# Reshaping a minibinder against an SCP2 domain-containing protein

The target was an SCP2 domain-containing protein from Actinomycetota.

Target sequence: MVKKIKYLSDEWIEKLNSVAQSHKGLSEATNDIELVIEYRVIGETIIAWQIKINKGDIDISFRGDSEPDVWFETNLSTAVSLFEGKINPLTAIIEGTMDIGGDPRKLLEKSIVFEQLDNLFETIRPVTGINVR

Starting minibinder: SEEDEETLRLWLAVLDQFAVPFTRQDFRKKRRAARARGRPELLEELDREEEELIARMIPLARKAAVRIVEKQKRQ

Backbone model:
Amino acid sequence: MVKKIKYLSDEWIEKLNSVAQSHKGLSEATNDIELVIEYRVIGETIIAWQIKINKGDIDISFRGDSEPDVWFETNLSTAVSLFEGKINPLTAIIEGTMDIGGDPRKLLEKSIVFEQLDNLFETIRPVTGINVR
Amino acid sequence: SEEDEETLRLWLAVLDQFAVPFTRQDFRKKRRAARARGRPELLEELDREEEELIARMIPLARKAAVRIVEKQKRQ
């Protein structure tokens, strides 16, 4: 039986990064883009991780010293709902369950990037295990 | 102020531009289910529902953009 990888674990980030580096749609959509996107999951501690885009090269890691261009912030329950596709990010922003910030100029005309990111998350979802109480 | 208005316009533009891909993902699942059940007649209705939802979301996005700008000013 294939064992599922715990959401937001070290192994999960490493797997997502591996899949992202071979994802042709994302590479093509980001060929002329430099962008650091940060996701923050707020609970008893903060889990912050980043997608770093450098002209088609994608690096996904937990936050180190890099300052993001744009960031998204949720609690764990909302992050899980978004990852599972139960709520879309615009609805979460409208309802106030997800915060967004940073430099909005960096997000203009980037909808194709987020379409490809959604595709990336969809491909890893079947191998991801959720431990939400 | 003029700077706040420009920032608001930028956030509104961002949220408007997200409406299509984020809603499209929701409706991709619905279309996939309709096709899998042999119900292709539902696809036109789903297209209409998607466009109507995007249109409803735009005024709500303006309210959210105001909130984003106000929050940034408190930082």

Every structure and outcome described here came from a model's prediction, and none was measured in an experiment.

## The two helices facing the target

The first candidate carried the binder swaps V14I, F18D and A64W. Should they be made, the model predicted, recognition of the target would deteriorate sharply. On helix 1, F18 had rested against target L107 and F114, whereas D18 hydrogen-bonded to the backbone of target E109, K110 and S111. Trading a hydrophobic ring for a carboxylate was a plausible cause. I14 kept valine's partners, and on helix 2, W64 met target I93 instead of I94. The starting sequence remained the working design.

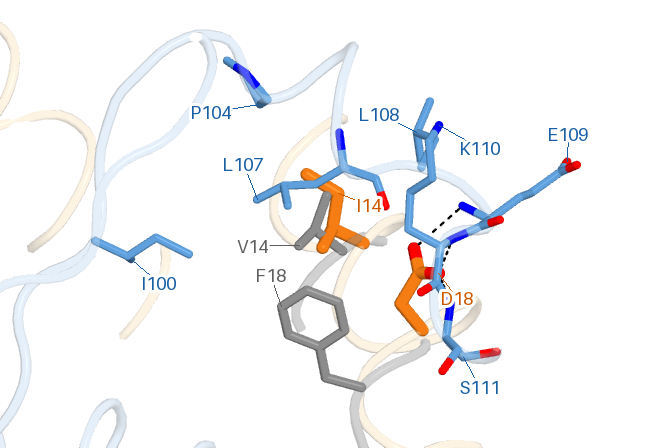
F18D and V14I near target P104, L107 and E109, with old side chains gray, new ones orange and target residues blue. Here and below, any dashes link polar atoms that lie close in one sampled model; the text follows the consensus of the predictions, so the two can differ.

In terms of predicted binding, L15M, Q25L and M57Q together were an improvement over the working design. L25 gave up glutamine's hydrogen bond to target D118 but lay against both E115 and D118, and binder K29 gained a salt bridge to D118. M15 and Q57 only grazed the patch around target L90, where their predecessors had packed, so the contacts did not clearly explain the gain. All three swaps were carried forward.

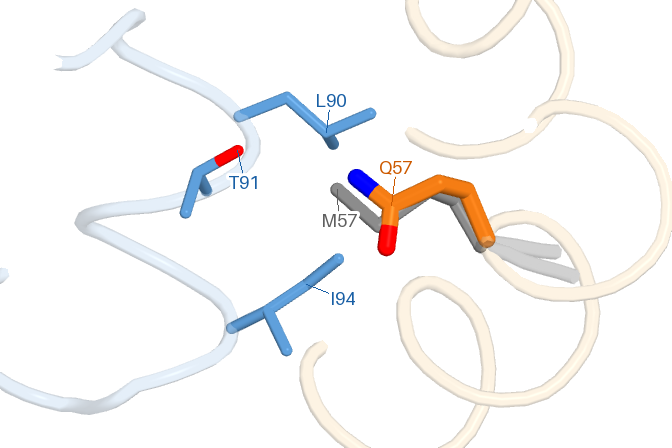
M57Q beside target L90, T91 and I94.

The takeaway for Q57M with K71R was that predicted binding held steady. Methionine restored packing against target L90 and I94, while R71 kept lysine's salt bridge to target D99 and added packing there. Closer contact from helix 2 apparently offered little, and neither swap was kept.

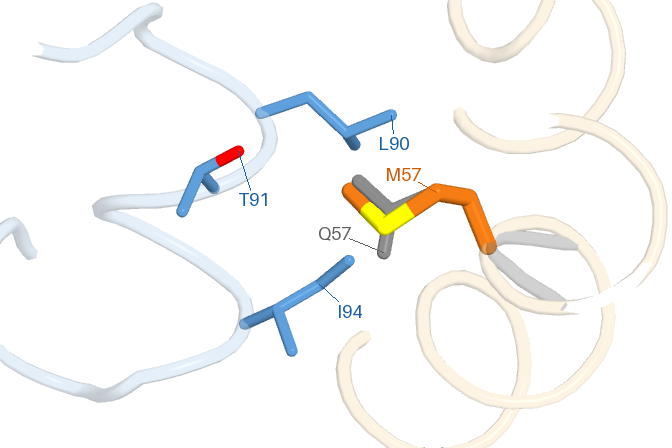
Q57M beside target L90, T91 and I94.

## Helix 1 along the target's L108 loop

The V14I and Q17E candidate was assessed next, and its computed binding was on par with the working design's. Q17 had touched target L108 and hydrogen-bonded to the E109 backbone; E17 extended the bonding to K110 and S111. However, I14 lost valine's contact with target L108, and binder K29 lost its salt bridge. Gains and losses may have cancelled, and the working design stood.

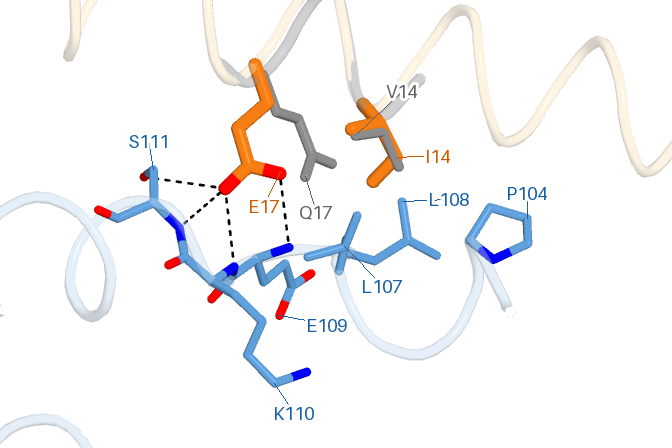
Q17E and V14I along target P104 and L107 through S111.

Q17R, K29R and R32Q probably left the binder holding the target just as tightly, according to the model. R17 formed a salt bridge with target E109, while the other swaps removed the bridges to target D118 and E122. Either the new pair compensated or these pairs mattered little, as is common where water competes for charges. The swaps were set aside.

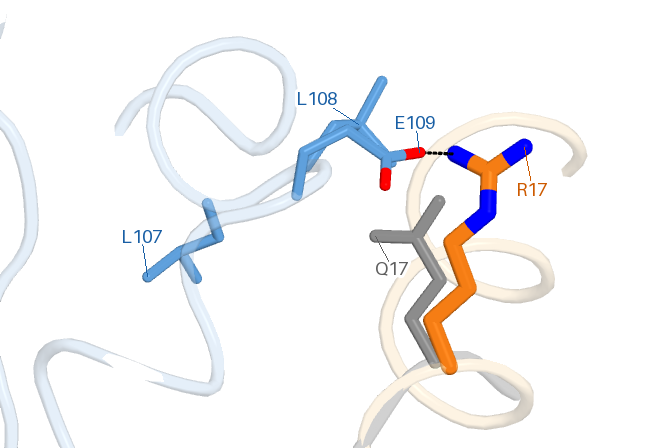
Q17R near target L107, L108 and E109.

Given Q17H and F18L, the model expected essentially unaltered binding. H17 hydrogen-bonded to target S111 and the L108 backbone. L18 only brushed target I100 and S111, giving up the ring's packing on L107 and F114. Leucine's hydrophobic character may have sufficed, or histidine may have offset a loss. Neither was adopted.

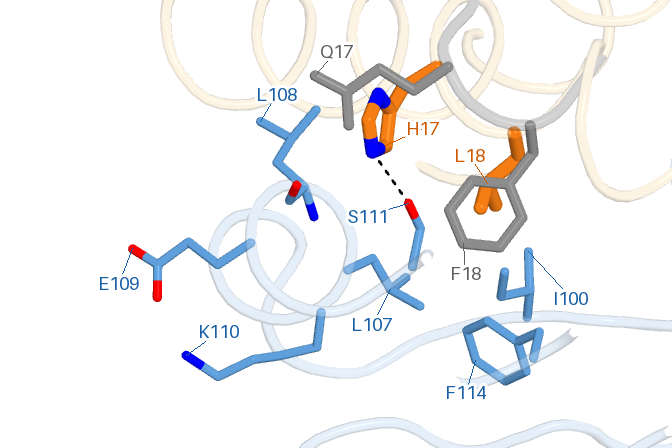
Q17H and F18L among target I100, L107, L108, S111 and F114.

## The patches around target P104 and L90

Should L10W, A13V and Q57F be introduced, recognition was predicted to deteriorate. W10 retained leucine's contacts with target P104 and R105, and both W10 and V13 settled against target L108, which binder V14 no longer packed against. F57 lay on target L90 and I94. These mostly added contacts did not explain the decline, a reminder that more hydrophobic bulk need not mean a better fit. The candidate was dropped.

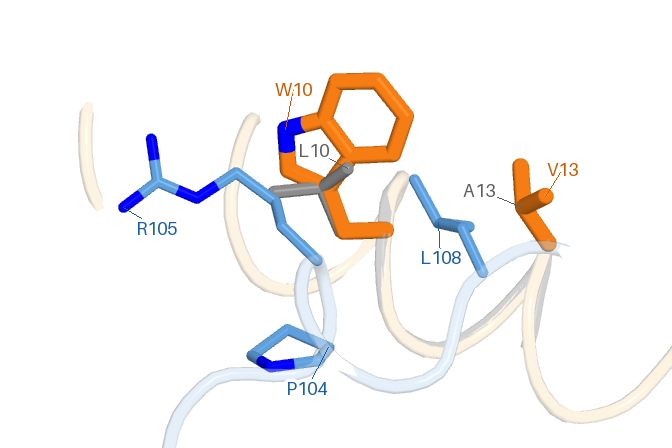
L10W and A13V beside target P104, R105 and L108.

For modelled binding, T7L with A19I was a step forward from the working design. T7 had made no lasting contact, but L7 reached target P104. I19 packed against target L90, which alanine had only skimmed. Both swaps put nonpolar carbon against nonpolar target residues, a likely source of the gain, although their shares could not be separated. Both entered the working design.

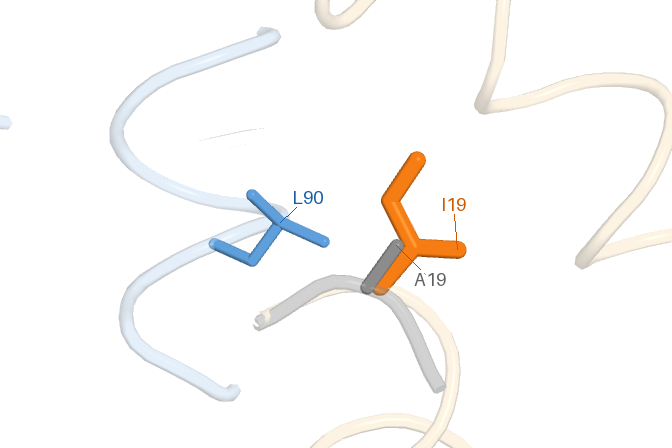
A19I beside target L90.

## The surface around target F114

For D16E, I19A and P21F, the upshot was that predicted binding improved. P21 had contacted only target S111, whereas F21 spread across S111, F114 and E115, and binder F18 gained packing on target I93 and I100. Removing a proline, which cannot donate a backbone hydrogen bond, may also have steadied helix 1.

Position 16 made no stable contact before or after. The restored A19 now packed on target L90, suggesting that isoleucine was unnecessary in this setting. All three swaps were carried forward.

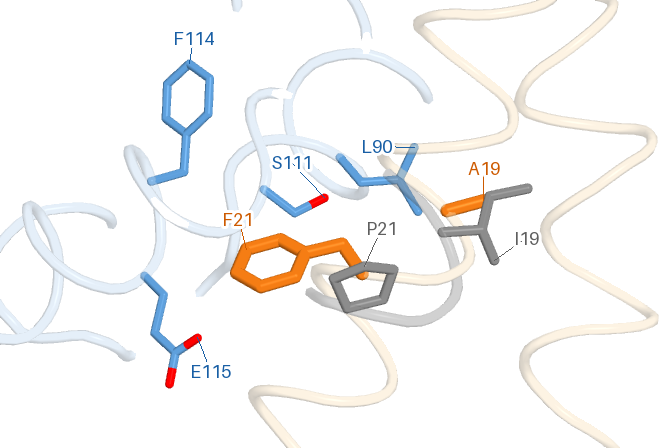
P21F and I19A near target L90, S111, F114 and E115.

When the A13L and F18W candidate was assessed, its predicted binding roughly matched the working design's. W18 kept phenylalanine's partners and also reached target F72 and L90, while L13 packed on target L108. Elsewhere, binder E6 lost its salt bridge to target R105. The hydrophobic site evidently had room for a larger ring, but with no net benefit the swaps were not kept.

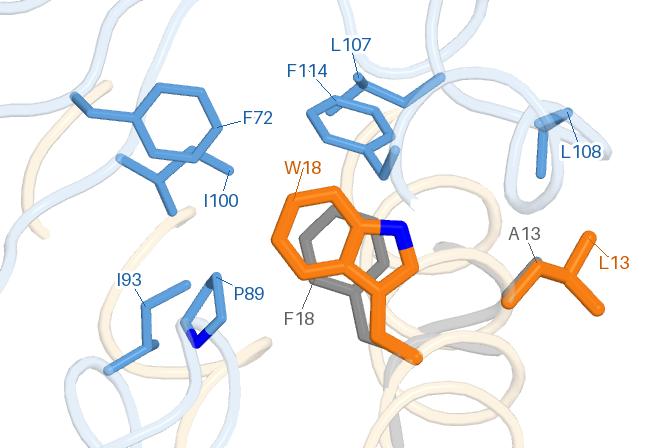
F18W and A13L among target F72, I93, I100, L107, L108 and F114.

By the model's estimate, E6K, F18E and F21G probably left the binder gripping less tightly. K6 placed a positive charge near target R105, where glutamate had formed a salt bridge. E18 barely reached the hydrophobic surface that phenylalanine had covered, and G21 lost the ring's contacts with target S111, F114 and E115. Any of these could have contributed, and the candidate was discarded.

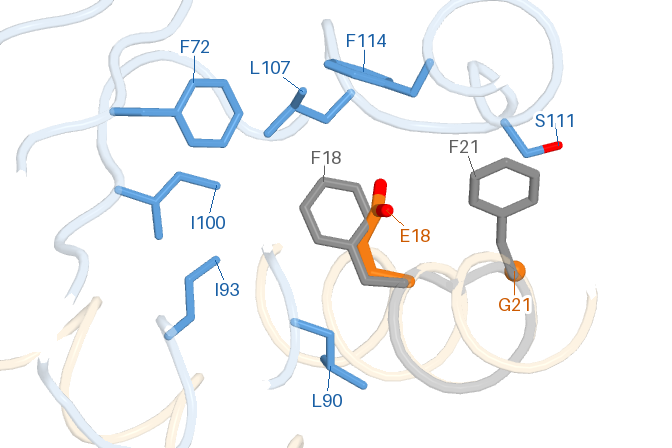
F18E and F21G near target I93, I100, L107, S111 and F114.

## The target's stretch from I93 to R105

Given W11I and D26Q, the model expected diminished binding. The broad ring of W11 had covered target I100, G101, P104 and L107, but I11 reached only P104. Q26 lost aspartate's hydrogen bond to target N88, and binder Q72 lost its bond to the target G102 backbone. Both lost packing and lost hydrogen bonds could have mattered, and neither swap was retained.

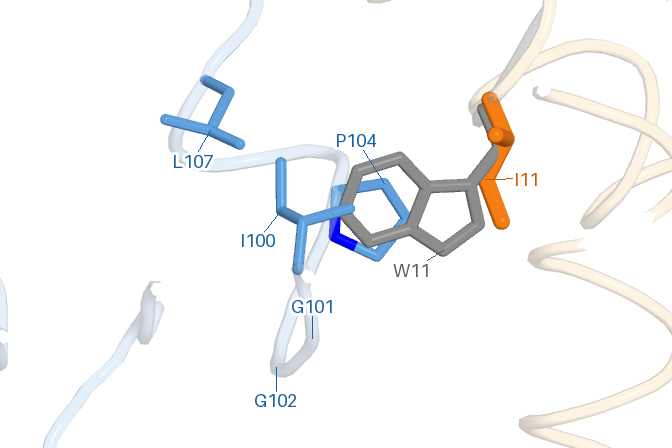
W11I beside target I100, G101, P104 and L107.

Were W11Y, Q17K and A61E made, recognition would deteriorate greatly, the model predicted. Y11 kept target I100 and P104 but lost G101 and L107. K17 traded the hydrogen bond to the target E109 backbone for packing on L108 and S111. E61, like alanine, only grazed target L90 and I94, but brought a charge near them. Binder F18 also slipped off target L107 and F114, hinting at a wider disturbance. The working design stayed unchanged.

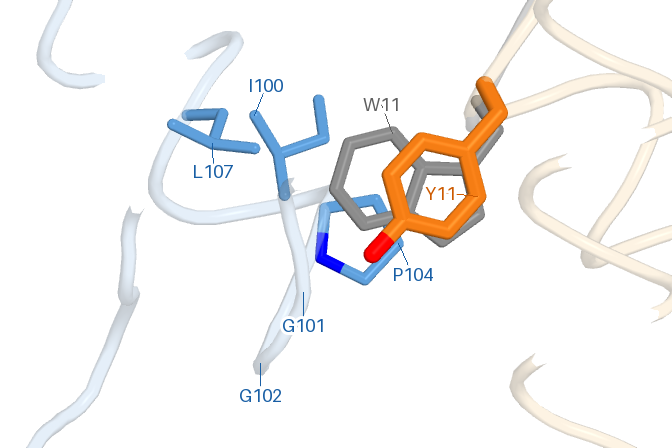
W11Y beside target I100, G101, P104 and L107.

In terms of computed binding, L7A, M15P and R67K were a large step backward. A7 no longer reached target P104, and P15 lost target I93 while placing a likely kink in helix 1. R67 had hydrogen-bonded to the backbone of target I93 and I94, which the shorter lysine failed to do. Binder W11 and V14 also lost target L107. No single swap could be blamed, and none was kept.

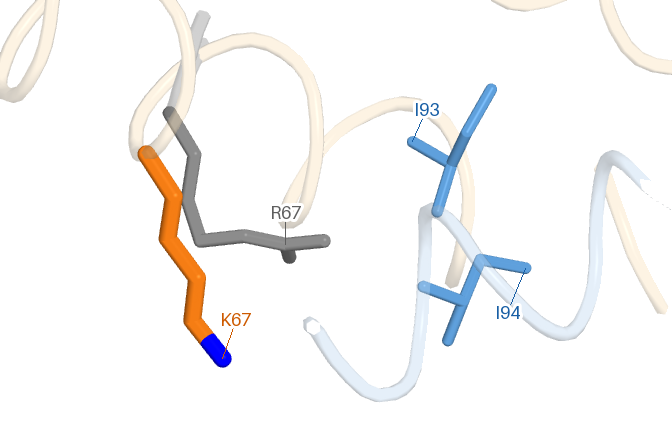
R67K beside target I93 and I94.

The takeaway for E6Q with L10Q was that modelled binding stayed level. Q6 gave up the salt bridge to target R105, while Q10 packed against target P104 and R105 as leucine had. That bridge therefore seemed dispensable, and position 10 appeared to tolerate a polar side chain of similar size. The working design was retained.

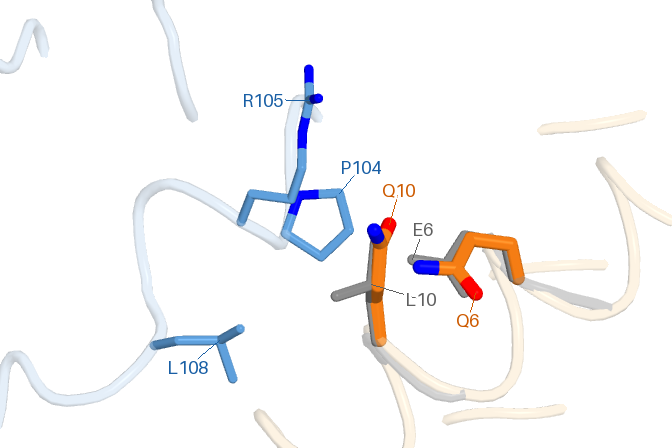
L10Q and E6Q near target P104, R105 and L108.

## Between target L90 and L107

E6P, F18Y and F22L probably loosened the binder's hold, in the model's prediction. Y18 stayed against target L107 and F114 and hydrogen-bonded to the L107 and S111 backbone, but left I93 and I100. L22 kept target L90 and made a backbone hydrogen bond to N88, yet lost the ring's packing on N88, P89 and F114. P6 lost the bridge to target R105, a loss tolerated earlier, so altered packing or the proline itself seemed likelier causes. The swaps were dropped.

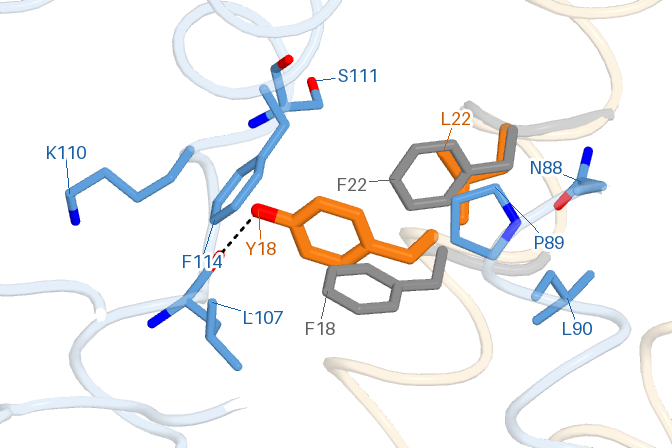
F18Y and F22L among target N88, P89, L90, L107, S111 and F114.

Given Q57E and A64S, the model expected much the same binding. E57 rested on target L90 as glutamine had, and S64, like alanine, made only glancing contact near target I93. Binder R67 lost its bond to the target I94 backbone, while binder F18 gained target F72. These helix 2 swaps changed size very little, which may explain the tolerance. Neither was carried forward.

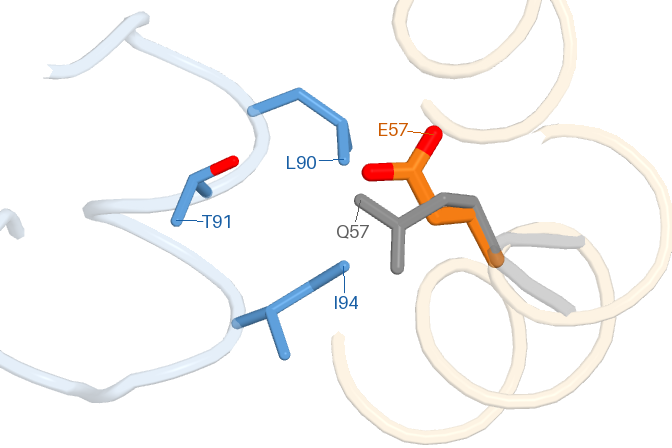
Q57E beside target L90, T91 and I94.

The V14I, F18V and R32N candidate was then assessed, and its predicted binding was weaker than the working design's. V18 touched only target L90, abandoning I93, I100, L107 and F114, and binder F22 lost target L90 and F114. I14 lost target P104, and N32 gave up a faint contact with target E122. Since V14I and removal of R32 had each appeared in neutral candidates, the small valine was the likeliest cause. The swaps were rejected.

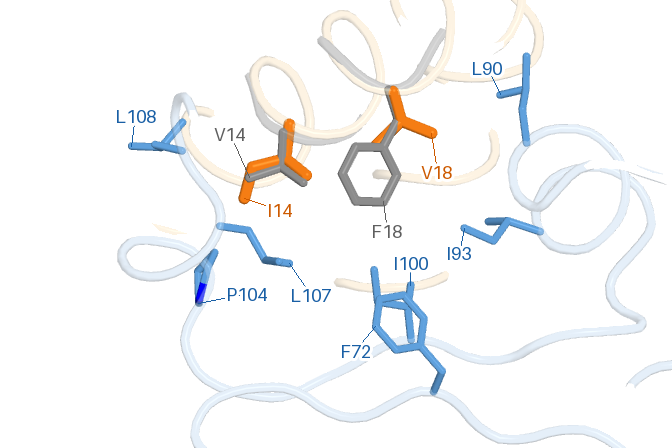
F18V and V14I among target L90, I93, I100, P104 and L107.

## The whole interface

The best design overall carried T7L, L15M, D16E, P21F, Q25L and M57Q, with position 19 back at alanine. It was predicted to bind far better than the starting design, and its interface was modelled with confidence.

Final minibinder: SEEDEELLRLWLAVMEQFAVFFTRLDFRKKRRAARARGRPELLEELDREEEELIARQIPLARKAAVRIVEKQKRQ

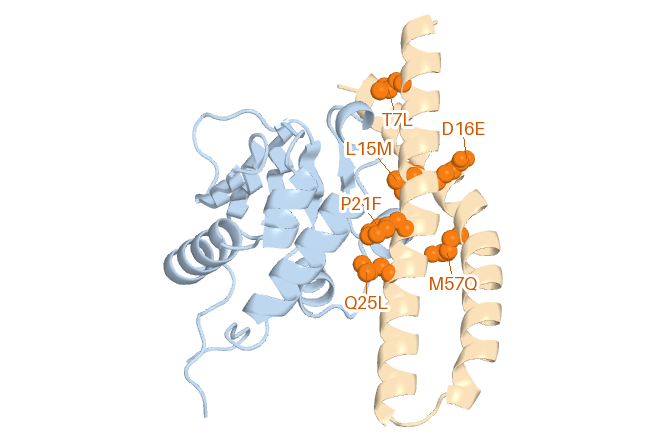
The final complex, with the target pale blue, the binder pale orange and side chains that differ from the start as orange spheres.

The predictions favored a hydrophobic, largely aromatic face on binder helix 1, although swaps always came in groups, so individual roles remained inferences. W11 covered target I100, G101, P104 and L107, and F18 lay against target I93, I100, L107 and F114. Binder F21 and F22 both met target F114, and L7 extended the face to target P104. Position 18 appeared to need a sizeable nonpolar side chain, with leucine and tryptophan tolerated in place of phenylalanine.

Around that face, the favored design kept binder R67 bonded to the target I93 and I94 backbone, and binder D26 to target N88. Binder positions 6, 10, 17, 29, 32 and 57 accepted some polar substitutions, and extra hydrogen bonds or rearranged salt bridges brought no reliable predicted gain.

The predictions disfavored candidates with an acid, valine or tyrosine at binder position 18, smaller residues at 11 or 22, glycine at 21, lysine at 67, new prolines in helix 1, or bulky rings at 10, 57 or 64. Overall, they favored an unbroken helix 1 that preserved its central aromatic residues and extended nonpolar contact beside them.